The target is a DUF5753 domain-containing protein from Streptomonospora.

Target sequence, possibly a single domain of that protein: MLPVTHLFGHIMALLHATPDAVIAVSDDGTVRICPRSEVAAGEHAVYSRDRMLSEGLVFTPAALEALAARITAKLSDWELVA

Starting nanobody, numbered sequentially along the chain: QVQLVESGGGLVQPGGSLRLSCAASGSIADYSFMGWYRQAPGKQRELVAHITDDGITLYADSVKGRFTISRDNAKNTVYLQMNSLKPEDTAVYYCNEHSVHYSGPSRTHIDVTESWGQGTQVTVSS

Here is the predicted structure of the unmutated complex.
């Protein structure tokens, strides 16, 4: 569904986003970062800057890969349920 | 569109060293993240090292202490110094770049684009 390397780029970019930013993923797999209030119909907010900071995400390859896999699994579950 | 050109691969004996270079050219983003991935035959491409434009580094556990990533922002070039090379380091090494683009009201939207080099072969063999 999503290339893990593409998601890594967005996770890294979230550090430079506004405090209210989220990673939003469209049904077609398009990924962008925007404020939570601007997530569009047909997009899913899959991770947030607030959550990243509150969870204390450690920037290691293993932690980033685990996060990317978790996000990818949630998107697959939503597509199966939807 | 960013173009990436790798160089510095080759054949080396175990315990040897190589230095890879990746020069980026083309459209300049507000900032970028650059890194190296590798792929051995029959295996998935894996992250080796990554560096932000402000110098924060990230390494795979398998290369920590042996490999060093660095960046020359004036040349838009990233380097991978590979020391104490082992046969399991044999792979095609790919340079990767993520460009961060701001847009939208008050530059609150971020789009990230990804670019790949064509790869450079590293072979570690007796």
């Amino acid at each position: 569904m999503l290339p893990v390397t593409h998601l890594f780029g967005h996770i890294m970019a979230l550090l430079h986003a506004t405090p209210d930013a989220v990673i939003a993923v469209s049904d077609d797999g398009t990924v962008r970062i925007c404020p939570r209030s601007e997530v569009a119909a047909g997009e899913h907010a899959v991770y947030s800057r607030d959550r990243m900071l509150s969870e204390g995400l450690v920037f290691t390859p293993a932690a980033l890969e685990a996060l990317a896999a978790r996000i990818t699994a949630k998107l697959s579950d939503w597509e199966l349920v939807a | 569109q960013v173009q990436l050109v790798e160089s510095g691969g080759g054949l080396v004996q175990p315990g040897g060293s190589l230095r890879l270079s990746c020069a980026a050219s083309g459209s300049i983003a507000d900032y970028s993240f650059m890194g190296w991935y590798r792929q051995a035959p029959g295996k998935q491409r894996e992250l080796v090292a990554h560096i932000t434009d402000d110098g924060i580094t990230l390494y795979a556990d398998s290369v920590k202490g042996r490999f060093t990533i660095s960046r020359d922002n004036a040349k838009n070039t990233v380097y991978l110094q590979m020391n104490s090379l082992k046969p399991e380091d044999t792979a095609v090494y790919y340079c990767n770049e993520h460009s961060v683009h701001y847009s939208g009201p008050s530059r609150t939207h971020i789009d990230v684009t990804e670019s790949w080099g064509q790869g450079t072969q590293v072979t570690v063999s007796s």

All structures and binding effects here are model predictions, and experiments might show something different.

Round 1 makes four mutations in the starting nanobody: Y31→H, T52→M, Y102→N and T108→Y. Y31 in CDR1 rests against target H16, and T52 in CDR2 grazes target M12. In CDR3, Y102 brushes target H16 and T108 lies against target T18 and P35. The set is predicted to impair binding severely. The variant has no reliable pose, so the loss cannot be traced to any one mutation.

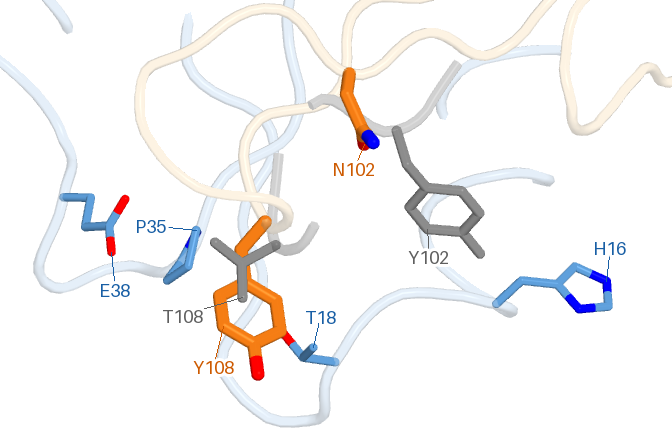
T108→Y and Y102→N near target H16, T18, P35 and E38, with old side chains in gray, new ones in orange and target residues in blue. In every panel, a dashed line is a polar contact in that particular model; the text counts only contacts that most of the models share.

Round 2 tries F33→G, T52→I, Y102→F and P105→Y. F33 in CDR1 packs against target M12, while T52, Y102 and P105 only skim target M12, H16 and E38, respectively. Predicted affinity decreases sharply, and no convincing complex emerges. Stripping the ring from position 33 could leave a hole beside the target's methionine, though the other mutations may contribute.

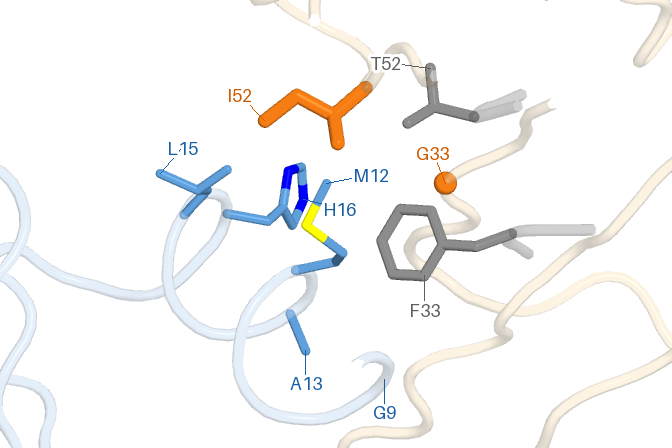
F33→G and T52→I beside target G9, M12, A13, L15 and H16.

Round 3 combines Y59→F, V100→I, T108→I and V112→T. Binder Y59 and V100 lightly touch target P61 and A13, T108 meets target T18 and P35, and V112 sits against G9 and H10 of the target's helix. The variant scores far below the starting design, again without a dependable pose. One possible cause is the polar hydroxyl placed where valine lay against the helix, but that change is not tested alone.

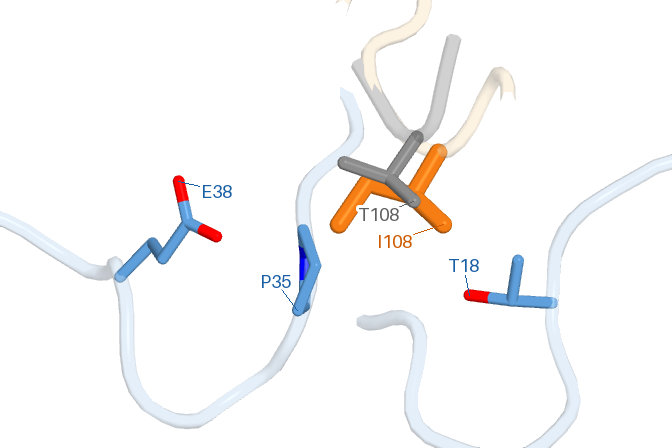
T108→I, overlaid on the earlier design's pose, with target T18, P35 and E38.

Round 4 tests H109→S. This CDR3 histidine hydrogen-bonds to target R32 and E38 and packs against C34 and E38. The mutation is predicted to impair binding. Serine keeps a bond to E38 but loses the R32 bond and the packing, probably because it is too short to span the site. Binder E114 picks up contact with target H6, which does not make up the difference.

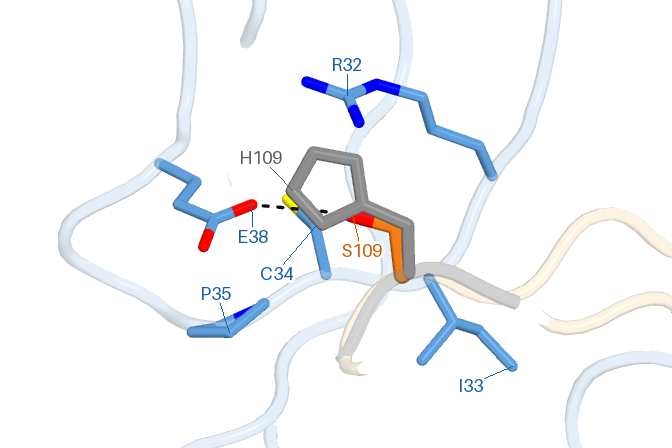
H109→S with target R32, I33, C34, P35 and E38.

Round 5 makes H109→Y, putting a larger ring among the same target residues, R32, C34 and E38. This is predicted to be highly damaging, and the nanobody can no longer be placed with confidence. Tyrosine may be too long for the site, and it cannot reproduce the hydrogen-bond geometry of histidine's ring nitrogens.

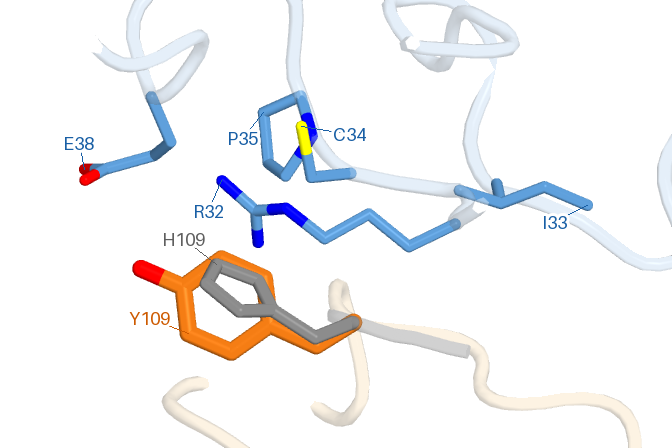
H109→Y with target R32, I33, C34, P35 and E38.

Round 6 pairs P105→H with E114→L in CDR3. P105 grazes target E38, and E114 both hydrogen-bonds to and packs against target T5. The pair is predicted to be tolerated, with no clear gain, so the starting design stays. H105 makes no lasting contact, while L114 lies against target T5 and H6. Nonpolar packing may compensate for the lost hydrogen bond.

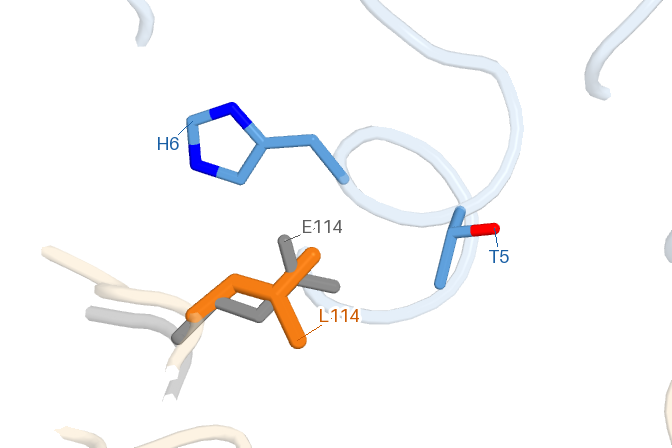
E114→L beside target T5 and H6.

Round 7 tests T52→M alone, where the threonine only just reaches target M12. Predicted affinity increases, and the variant becomes the best design so far. M52 now packs properly against M12, likely because a long, flexible, nonpolar side chain closes a gap that threonine leaves open. The same mutation was part of round 1, which shows how a useful change can be hidden by its companions.

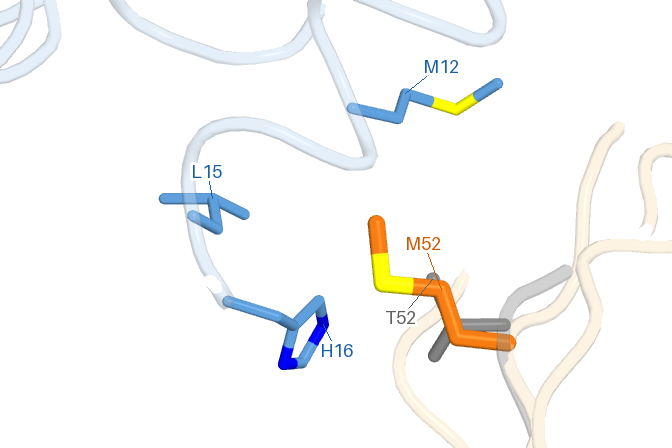
T52→M with target M12, L15 and H16.

Round 8 adds H98→Y and S103→T in CDR3. H98 hydrogen-bonds to the backbone of target T5 and rests on G9, while S103 has no persistent contact. The pair is predicted to improve binding and is carried forward. Y98 keeps the backbone bond and spreads across target T5, G9 and M12, and binder E114 shifts its packing from target T5 to H6. Glycine leaves room on a helix surface for a broad ring, so tyrosine is the likelier contributor. T103 still makes no steady contact, although an indirect effect remains possible.

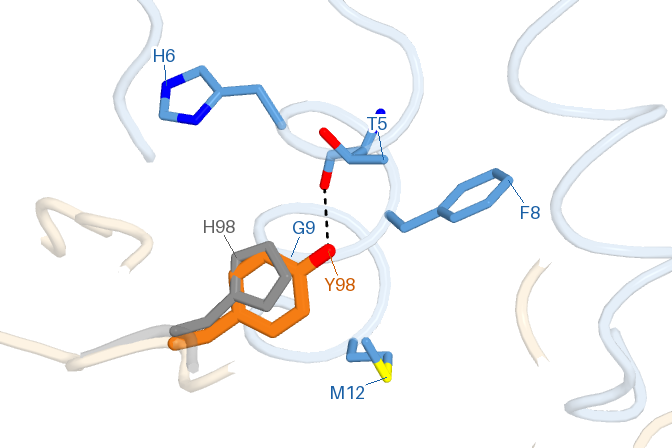
H98→Y with target T5, H6, F8, G9 and M12.

Round 9 makes Y31→I, replacing the CDR1 ring that leans on target H16. The mutation is predicted to be advantageous and joins the best design so far. I31 still packs against H16, and CDR3 gains contacts, with binder I110 reaching target H16 and binder H109 reaching target P35. The more compact side chain may let the neighboring loop settle closer.

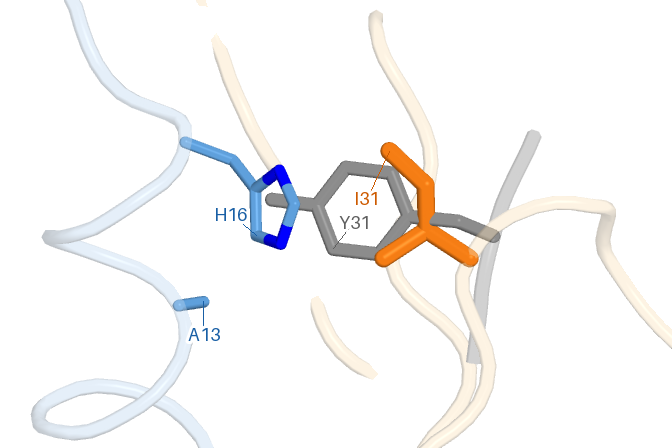
Y31→I beside target A13 and H16.

Round 10 tries Y98→H with V100→T. Y98 covers target T5, G9 and M12 and bonds to the T5 backbone, while V100 skims target A13. The variant scores far below the best design so far. H98 retains the backbone bond but packs only against G9, and T100 still just brushes A13. Binder L47, M52 and H109 lose their packing against target F8, L15 and P35, respectively, although H109 gains a bond to target R32. Reduced coverage of the helix is a plausible cause, but the added polarity at position 100 may also matter.

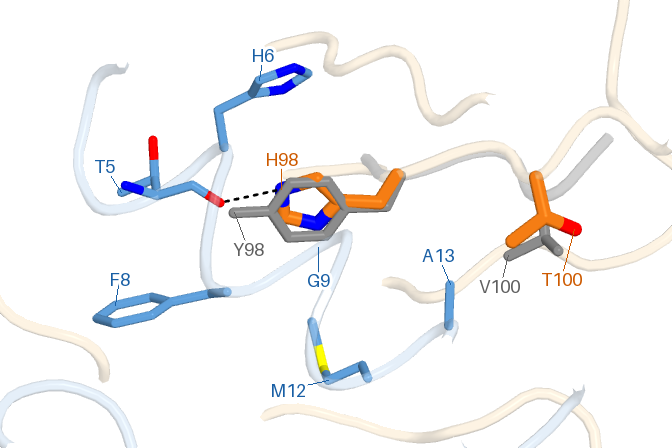
Y98→H and V100→T with target T5, H6, F8, G9, M12 and A13.

Round 11 returns to H109→S in the updated design, where H109 packs against target C34 and P35 and hydrogen-bonds to E38. This time predicted affinity is essentially unchanged, and the mutation is not kept. S109 touches only C34, while binder T108 regains contact with target T18. The histidine here has no R32 bond to lose, which may explain why replacing it costs less than in round 4.

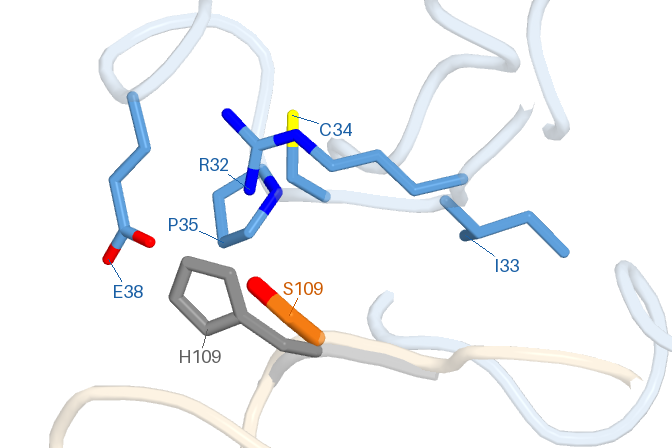
H109→S in the updated design, with target R32, I33, C34, P35 and E38.

Round 12 tests T108→S at a position that rests on target P35. The variant scores about level with the best design so far, which stays in place. S108 hydrogen-bonds to target T18 and D20, packs against A21 and P35, and forms a backbone-to-backbone bond with C34. Meanwhile, binder H109 trades packing on target C34 for E38, and I110 loses target H16. The loop seems to exchange one set of contacts for another, and exposed polar bonds may add little because they compete with water.

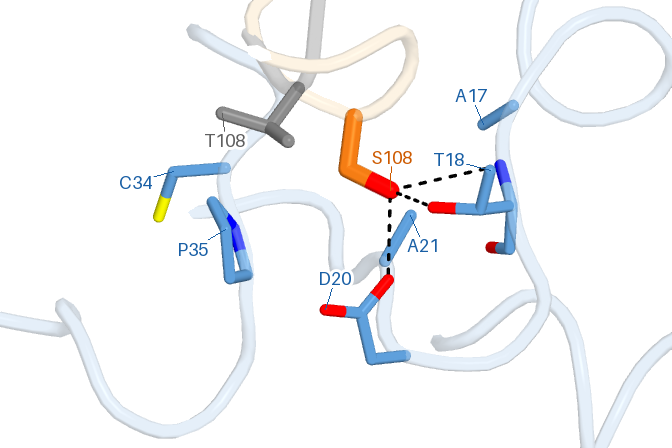
T108→S with target A17, T18, D20, A21, C34 and P35.

Round 13 combines V112→H and E114→S. V112 sits against target G9 and H10, while E114 hydrogen-bonds to target T5 and packs against H6. Predicted affinity decreases steeply, and no trustworthy pose remains. Histidine may crowd the helix, and serine may fall short of T5 and H6. Both this round and round 3 replace V112 with a more polar residue and lose the pose, but neither isolates that change.

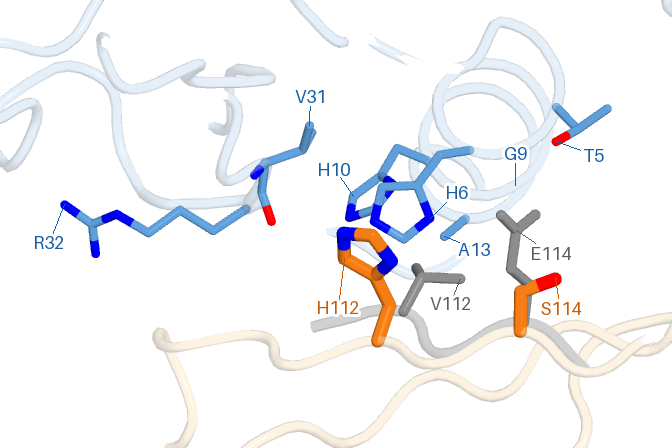
V112→H and E114→S, overlaid on the earlier design's pose, with target T5, H6, G9, H10, A13, V31 and R32.

Round 14 makes Y98→I, exchanging the ring that spans target T5, G9 and M12 for a branched aliphatic group. The mutation is predicted to impair binding. I98 touches only G9 and cannot form the side-chain bond to the T5 backbone. Hydrophobicity alone appears insufficient here without tyrosine's reach and hydroxyl.

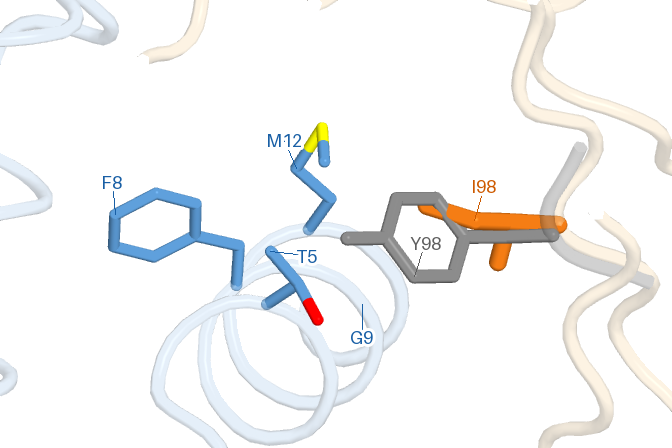
Y98→I with target T5, F8, G9 and M12.

Round 15 tries Y98→P at the same site over target T5, G9 and M12. It is predicted to be very damaging. P98 also keeps only G9, and binder M52, H109 and I110 lose contact with target L15, P35 and H16, respectively. New contacts elsewhere, including binder H50 with target M12, do not offset this. Beyond lacking tyrosine's reach, proline may distort the backbone at the base of CDR3.

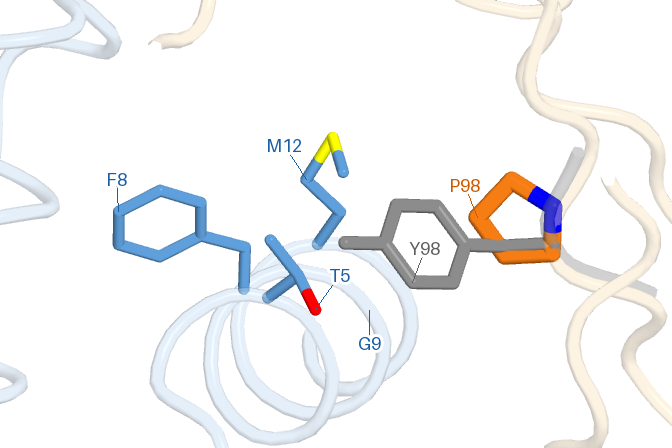
Y98→P with target T5, F8, G9 and M12.

Round 16 introduces L58→W, S106→G, T108→R and D111→T. L58 in CDR2 packs against target F59. In CDR3, S106 has no stable contact, T108 rests on target P35 and D111 grazes target V31. The set is predicted to improve binding, and all four mutations are carried forward.

W58 extends across target V58, F59 and T60, and R108 keeps P35 while forming a salt bridge with target E38. G106 makes no steady contact, and T111 only skims target H10, V31 and R32. Binder H50 gains packing on target M12 and a bond to the F59 backbone, and binder A60 meets target P61, while M52 and H109 give up target L15 and P35. The larger aromatic surface and the charge pair are both plausible contributors, but their effects cannot be separated.

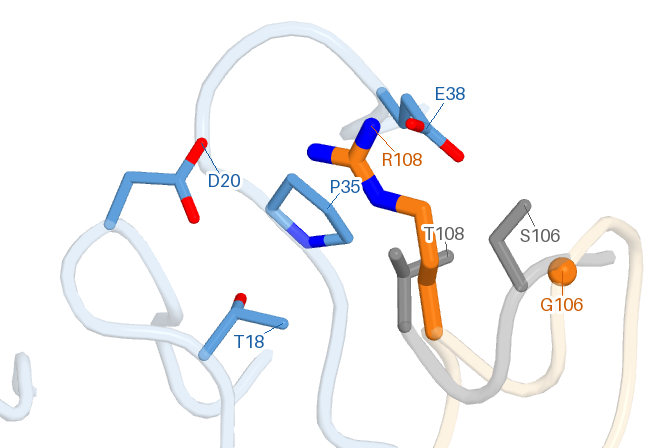
T108→R and S106→G with target T18, D20, P35 and E38.

Round 17 makes F33→L, Y98→R, Y102→F and T111→S. Binder F33 now covers target M12, A13 and H16, and Y98 spans target T5, G9 and M12. Y102 hydrogen-bonds to the backbone of target H16, and T111 brushes target H10, V31 and R32. The variant scores far below the best design so far and has no credible pose. Removing aromatic rings from the helix face, adding a charge there and deleting the Y102 hydroxyl could each contribute.

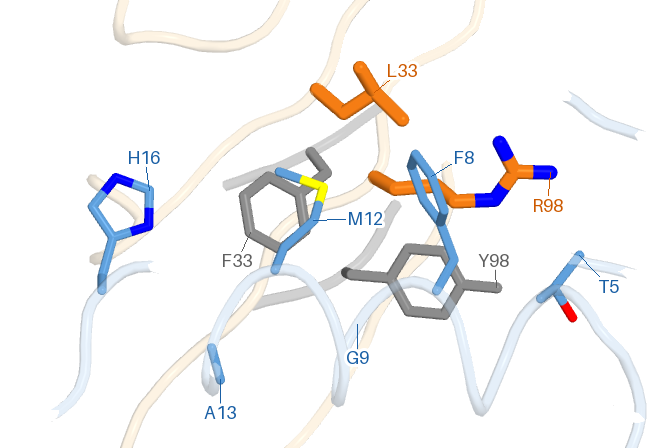
Y98→R and F33→L with target T5, F8, G9, M12, A13 and H16.

The best design overall comes from round 16. It carries Y31→I, T52→M, L58→W, H98→Y, S103→T, S106→G, T108→R and D111→T, and it scores far above the starting nanobody, with a confidently modelled interface.

Final sequence: QVQLVESGGGLVQPGGSLRLSCAASGSIADISFMGWYRQAPGKQRELVAHIMDDGITWYADSVKGRFTISRDNAKNTVYLQMNSLKPEDTAVYYCNEYSVHYTGPGRRHITVTESWGQGTQVTVSS

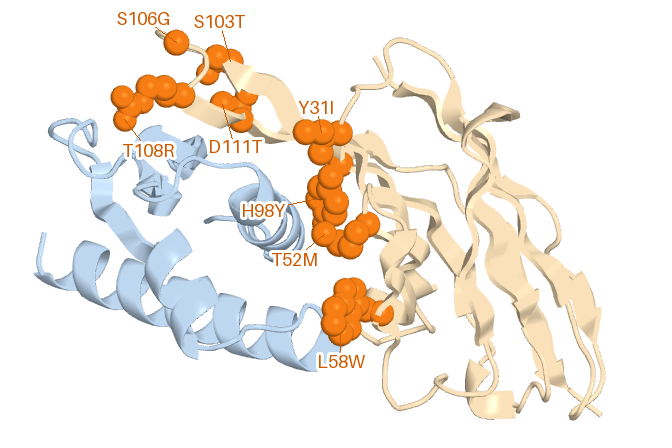
The final complex, with the target in pale blue, the binder in pale orange and side chains that differ from the start as orange spheres.

The predictions favor a binder that closely covers the target's helical face from T5 to H16. The best-supported choices are tyrosine at binder position 98, bonding to the target's T5 backbone and lying over G9 and M12, a long nonpolar methionine at 52 against target M12, and a compact isoleucine at 31 against target H16. Binder F33, Y102 and V112 also line this helix and seem worth keeping, though they are only changed alongside other residues. Framework Y37, L47 and W116 complete the cover at target T5 and F8, while position 114 appears to accept glutamate or leucine.

On one flank, binder I110 pairs its backbone with the target strand at I33, and the favored design offers R108 and H109 to the acidic target E38. On the other, it lays a broad aromatic, W58, over the target's V58 to T60 loop. Support for R108 and W58 comes only from their combined round.

The predictions argue against histidine, isoleucine or proline in place of Y98, against tyrosine at 109 and, less directly, against polar residues at 112 or loss of the ring at 33. Serine at 109 is harmful or neutral depending on its surroundings, and extra hydrogen bonds around 108 bring no predicted gain when neighboring residues lose their packing.